# Side-chain preferences of a minibinder against an SMI1-KNR4 protein

The target is an SMI1-KNR4 cell-wall protein from Bacillota: MILDLLLEIEKIKNRDGKSIMYPASVENLQTVKEWITRNINNNIAMREYEDLLTKVNGLDFNGLVIYNANPADENNGFIGANEIWQENEWENNYLFFGDSNISWYCLDIDNNKFLELDKPSGDIVEEYESFDEMMNEALKSVL

The starting design is a 63-residue minibinder: RRRAEKNVTLEEVLHFFEPFASALSEEAIAAFLARAAQVDENSNEELRELFDFLQALIRNRRQ

Modelled complex:
């Protein structure tokens, strides 16, 4: 399901001589996995995000950003983006995977639910059962 | 199908700003507040642009 939508984006990118089909390096993926383990006690919930990174190291398409594995990318990297949130005093325990012009896409760590949050209010606009379900809706929103 | 974009309020933008203020320079805070003071609170477009500006300040905080 998610792969079909990613291939649609690949076709659009290919028109301009570009590609999104670049995997995260093994080293960067391991760094992300270790970071997640330090910050949540449920590495299993992240298998789908990790699987995505083995095929597509993040995305920046039509206003949708899915964070990449590069620990040096302070803005579009998974670690860098989540460290921004850790610097603020927002009370929610969320792990962010991407954002669009009007939404943030995250995991509510305490409740093990994937969420779409309204920008800028932080109000929950949708709950998802899995990372792939959430990403399917995020990708559809920009296609 | 895309969800409908809801209207943004100035209160929501300012509420978001508050926890990030300690991560921003005095210059960035002044720039944000100056722009916030001039926004048309009845314009969703201007409020979204203000929020985009704030997000850019946060992203560039280590410049």
């Amino acid at each position: 399901m998610i792969l079909d939508l990613l291939l649609e984006i690949e076709k659009i990118k290919n028109r301009d001589g570009k590609s999104i089909m670049y995997p995260a390096s093994v080293e960067n993926l391991q760094t992300v996995k270790e970071w997640i383990t330090r910050n949540i006690n449920n590495n299993i919930a992240m298998r789908e995000y990790e699987d995505l990174l083995t095929k597509v190291n993040g995305l920046d398409f039509n206003g949708l950003v899915i964070y990449n594995a590069n620990p040096a990318d302070e803005n579009n990297g998974f670690i860098g983006a989540n460290e921004i949130w850790q610097e603020n005093e927002w009370e929610n325990n969320y792990l962010f995977f991407g954002d669009s012009n009007i939404s943030w896409y995250c995991l509510d760590i305490d409740n093990n639910k994937f969420l779409e949050l309204d920008k800028p209010s932080g109000d929950i606009v949708e709950e998802y059962e899995s990372f792939d379900e959430m990403m399917n809706e995020a990708l559809k929103s920009v296609l | 199908r895309r969800r409908a974009e809801k209207n943004v309020t100035l209160e929501e933008v300012l509420h978001f700003f508050e926890p990030f203020a300690s991560a921003l320079s005095e210059e960035a805070i002044a720039a944000f507040l100056a722009r916030a003071a001039q926004v048309d609170e009845n314009s969703n477009e201007e409020l979204r642009e203000l929020f985009d500006f704030l997000q850019a300040l946060i992203r560039n905080r280590r410049q």

The target site combines hydrophobic residues (I84, W85, W90, I102, W104 and P120) with acidic ones (E87, E89, E116 and D118). The binder meets it with helices 1 and 3 and both terminal loops.

All structures and outcomes here are computed, with each effect judged from a predicted interface and nothing measured in a laboratory. Each round makes one swap in the current lead, the best design so far, and only a superior variant is carried forward.

## 1. R to Q at position 48

In helix 3, the binder's R48 rests against target I102 and hydrogen-bonds to the backbone of K119. The glutamine variant is far inferior by the score. It cannot be placed reliably on the target, so a need for arginine's reach or charge is only an inference.

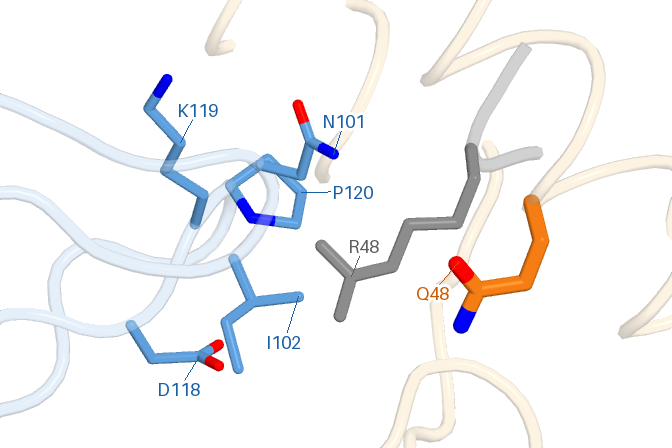
R to Q at position 48, with the old side chain gray, the new one orange, and target residues including I102 and K119 blue. Throughout, dashed lines are the polar contacts of just the one model drawn; the text goes by what most predictions agree on, which may be fewer bonds.

## 2. R to I at position 3

R3, in the binder's opening loop, touches target I102 and V125, hydrogen-bonds to S103 and the I102 backbone, and forms salt bridges with E116 and D118. Isoleucine leaves the score about level. It makes no stable target contact, suggesting that arginine's elaborate network contributes little overall.

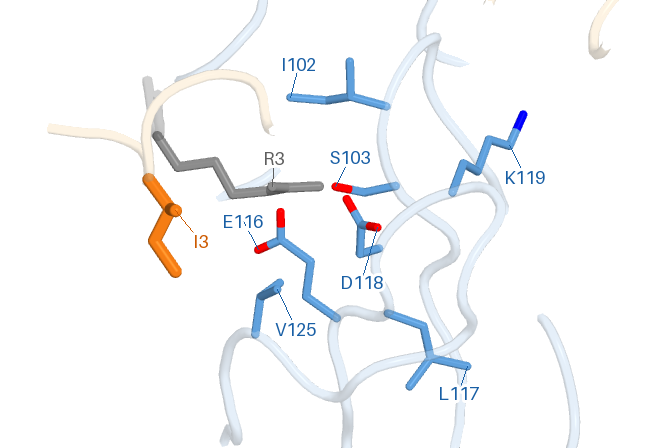
R to I at position 3, near target I102, S103, E116 and D118.

## 3. F to Y at position 51

The binder's F51, in helix 3, lies against target W104, K119 and P120. By the score, tyrosine is far inferior, and no dependable binding arrangement emerges. Tyrosine adds only a hydroxyl, so this spot may lack the room or the hydrogen-bond partner that a buried polar group needs.

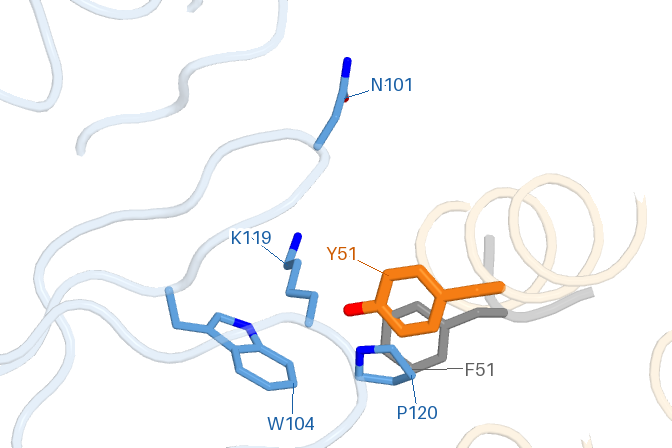
F to Y at position 51, beside target W104, K119 and P120.

## 4. R to M at position 2

Near the binder's N-terminus, R2 touches target S141 and hydrogen-bonds to its backbone. The methionine variant is comparable to the current lead. M2 lies against target K140 and S141 without the hydrogen bond, so that bond and the positive charge both appear dispensable.

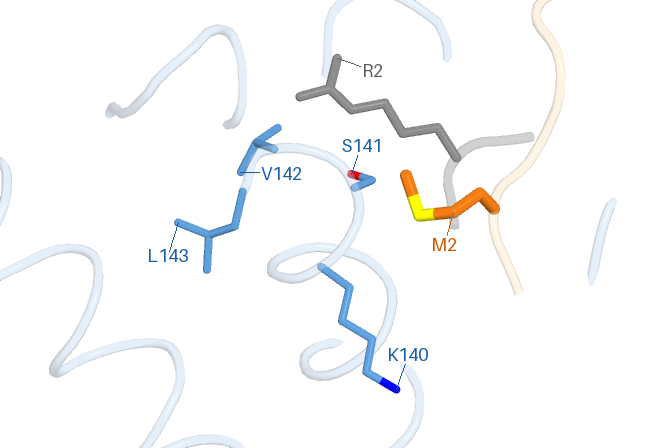
R to M at position 2, with target K140 and S141.

## 5. V to E at position 8

V8, in the binder's opening loop, sits against target P120. Glutamate proves inferior by the score. It still reaches P120, but among other shifts, binder E5 leaves target I102 and binder R48 loses its bond to target K119. A carboxylate is probably a poorer partner than valine for the nonpolar proline ring.

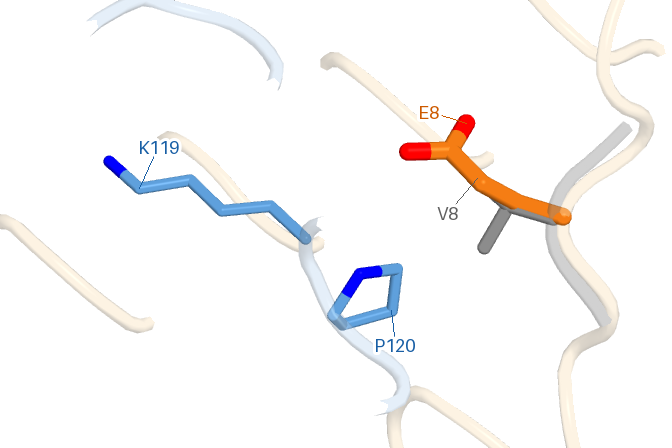
V to E at position 8, next to target K119 and P120.

## 6. I to S at position 58

In helix 3, the binder's I58 only grazes target I84. With serine, the design is far inferior by the score, and its placement becomes uncertain. So slight a contact does not explain the loss; isoleucine may instead support the binder's own helical packing.

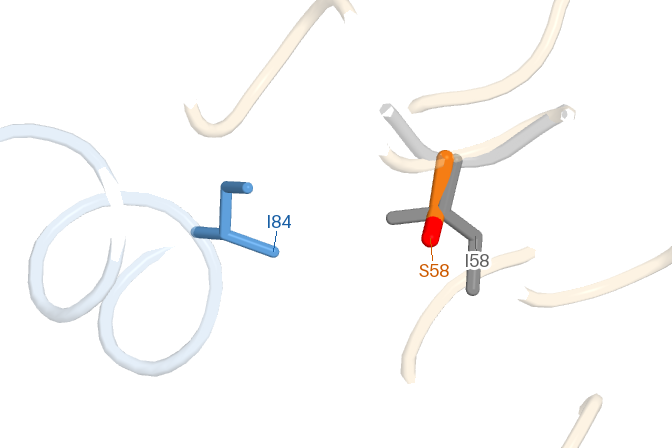
I to S at position 58, overlaid on the earlier pose near target I84.

## 7. P to A at position 19

The binder's P19, in helix 1, contacts target N88 and E89. The score is essentially unchanged with alanine. A19 touches target W90 and forms a backbone-to-backbone hydrogen bond with E89. Unlike proline, alanine has an amide hydrogen to donate, but the new contacts bring no clear advantage.

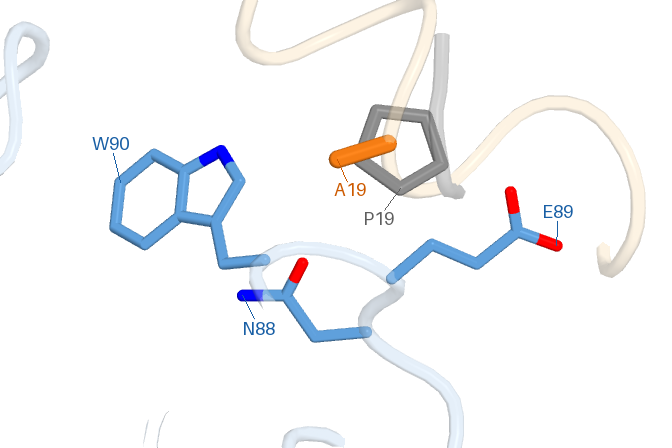
P to A at position 19, alongside target N88, E89 and W90.

## 8. F to E at position 20

F20, in the binder's first helix, covers target I84, W85 and N88. This swap is inferior by the score. E20 hydrogen-bonds to N88 but brings its negative charge close to target E87. Lost hydrophobic packing and added repulsion probably outweigh the new bond.

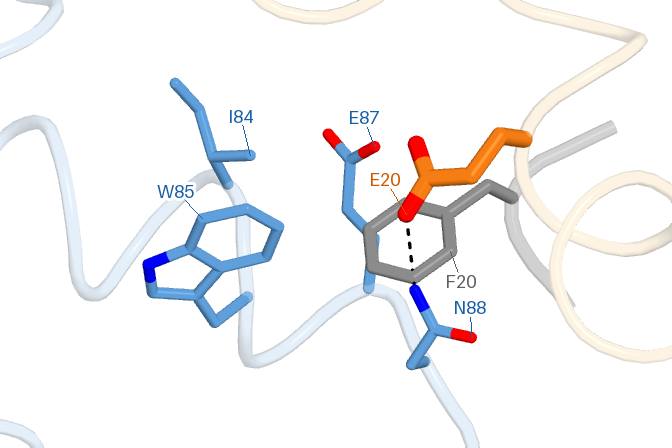
F to E at position 20, among target I84, W85, E87 and N88.

## 9. P to G at position 19

Glycine replaces the binder proline that rests on target N88 and E89. The variant is superior by the score and becomes the current lead. G19 only brushes target E87, N88 and E89. Binder R59 replaces F16 against target W85 and pairs with target D99, although it also nears the like-charged K119. Since alanine gives no gain, the benefit may come from glycine's minimal size or backbone freedom.

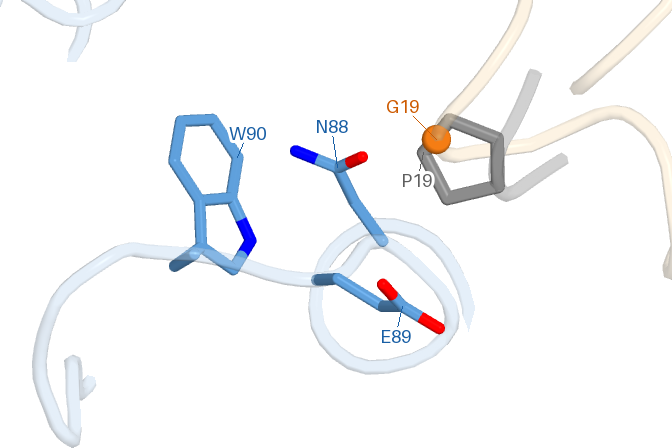
P to G at position 19, near target N88, E89 and W90.

## 10. A to E at position 34

The binder's A34, in helix 2, has no lasting contact with the target. Glutamate scores on a par with the current lead and likewise stays off the interface. Binder F16 regains target W85 while binder R62 loses its salt bridge to target E87. Distance from the site probably makes the charge tolerable.

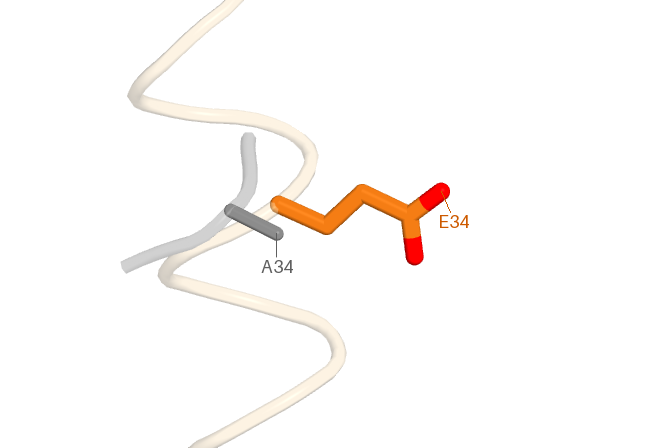
A to E at position 34, with no target residue close enough to show.

## 11. S to D at position 43

S43 lies in the binder loop before helix 3, without a stable target partner. By the score, aspartate is inferior. It finds no partner either, leaving the result unexplained by direct contacts. Binder R2 loses its bond to target S141 and binder F16 leaves target W90, perhaps through an altered loop shape.

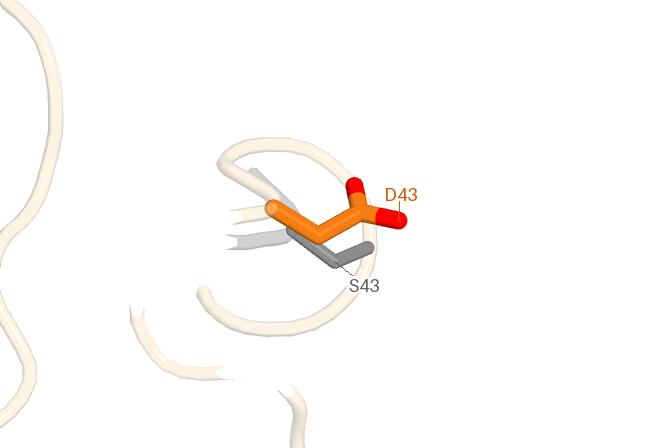
S to D at position 43, with no target residue in range.

## 12. E to V at position 12

In helix 1, the binder's E12 touches target S121 and sits near the similarly charged D118 and D123. The valine variant is inferior by the score. V12 contacts target P120 and S121, but binder K6 switches from target D118 to D123, and binder F16 leaves target W90. Despite the apparent repulsion, glutamate may help position its neighbours.

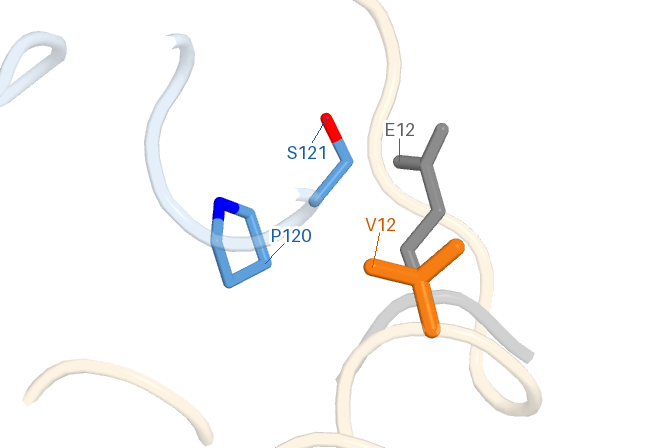
E to V at position 12, beside target P120 and S121.

## 13. K to S at position 6

The binder's K6 lies along target D118 and forms a salt bridge with it. Serine at this loop position is inferior by the score. It hydrogen-bonds to D118, while binder F16 loses target W90. A short neutral side chain seems an incomplete substitute for lysine at this acidic patch.

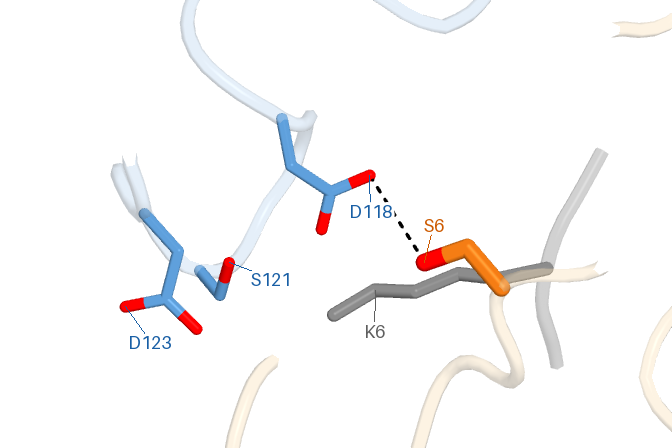
K to S at position 6, with target D118, S121 and D123.

## 14. E to R at position 12

This swap reverses the charge of binder E12, which contacts target S121 near D118 and D123. The result is far inferior by the score, with no trustworthy pose to inspect. Together with the valine result, this suggests that glutamate has a role that simple charge matching to the target misses.

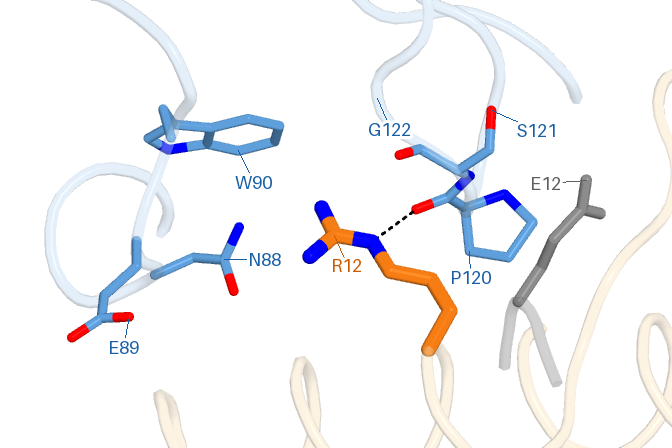
E to R at position 12, with target residues including W90, P120 and S121.

## 15. G to L at position 19

The binder's G19 lightly touches target E87, N88 and E89. Leucine is inferior by the score. For all its bulk, it merely skims E87 and N88, and binder F16 loses target W90. A large nonpolar side chain probably fits poorly against this polar stretch.

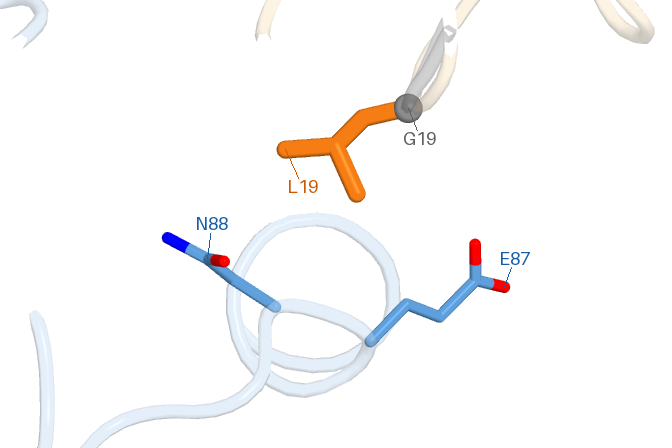
G to L at position 19 near target E87 and N88, with the old binder overlaid on the new pose.

## 16. R to K at position 61

R61, in the binder's closing loop, rests on target I84 and E87 and forms a salt bridge with the latter. Lysine is roughly equivalent by the score. It keeps the salt bridge without the packing, which suggests that positive charge is enough here.

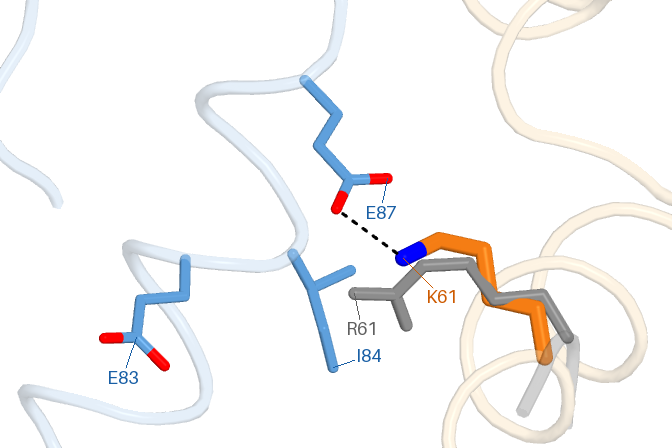
R to K at position 61, near target E83, I84 and E87.

## 17. N to P at position 7

N7, in the binder's opening loop, makes no persistent target contact. The proline variant is far superior by the score and becomes the current lead, retaining G19. P7 also stays off the target, but binder H15 now lies against target W90 and hydrogen-bonds with it. Binder R48 and Q55 lose their bonds to target K119, and binder R59 leaves target W85. Proline restricts backbone rotation, so it may steady the loop and set helix 1 in a more favorable position.

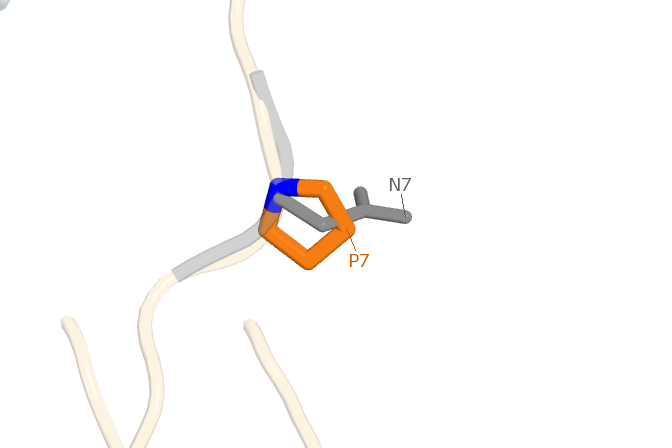
N to P at position 7, with no target residue near enough to draw.

## 18. E to R at position 12

With P7 in place, binder E12 still touches target S121 near D118. Arginine is again far inferior by the score. R12 keeps the S121 contact, but binder K6 moves from target D118 to D123, and binder H15 loses its hydrogen bonds to target W90. K6 also moves with valine, supporting the inference that glutamate helps organize this region.

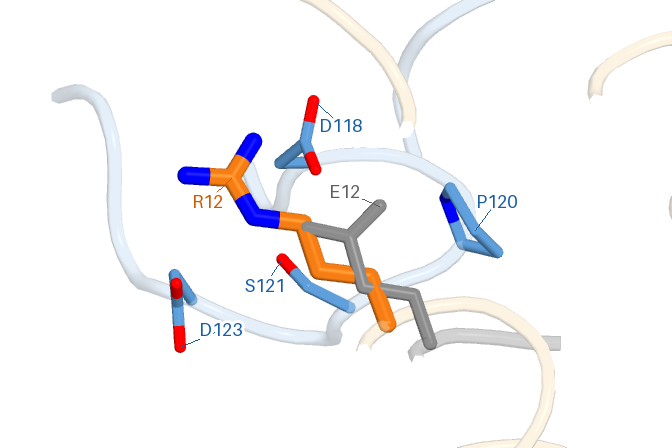
E to R at position 12, among target D118, P120, S121 and D123.

## What the target favors

The best design carries P to G at position 19 and N to P at position 7. It has a confidently predicted interface and is far superior to the start by the score.

Its sequence is: RRRAEKPVTLEEVLHFFEGFASALSEEAIAAFLARAAQVDENSNEELRELFDFLQALIRNRRQ

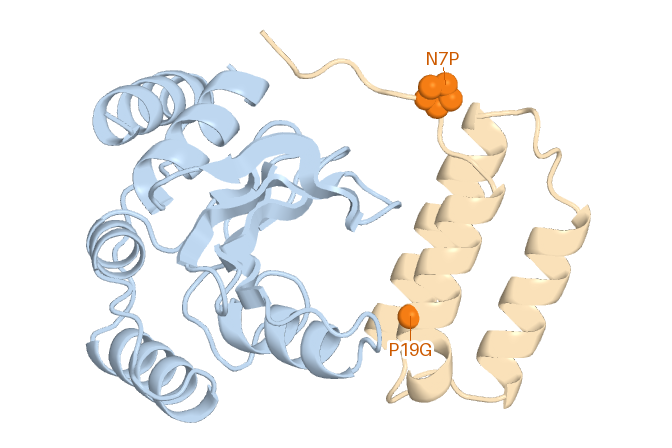
The final complex, with the target pale blue, the binder pale orange and the changed side chains as orange spheres.

The predictions favor an aromatic centre. Binder F16 meets target W85, W90 and W104; binder F20 covers target I84 and W85; binder F51 lies on target W104, K119 and P120; and binder H15 bonds to target W90. Around these, they favor nonpolar V8 against target P120, lysine at position 6 for target D118, and arginine or lysine at 61 for target E87.

Backbone shape appears to matter too, with proline preferred at binder position 7 and glycine at 19, whose backbone bonds to that of target E89 in the final complex. Binder E12 and I58 count for more than their contacts suggest. R48 is preferred to glutamine in the starting design, although it is absent from the final interface. Positions 2, 3 and 34 tolerate the swaps tried.

In the binder, the predictions disfavor acidic residues at 8, 20 and 43, serine at 6 or 58, leucine at 19, tyrosine at 51, and valine or especially arginine at 12.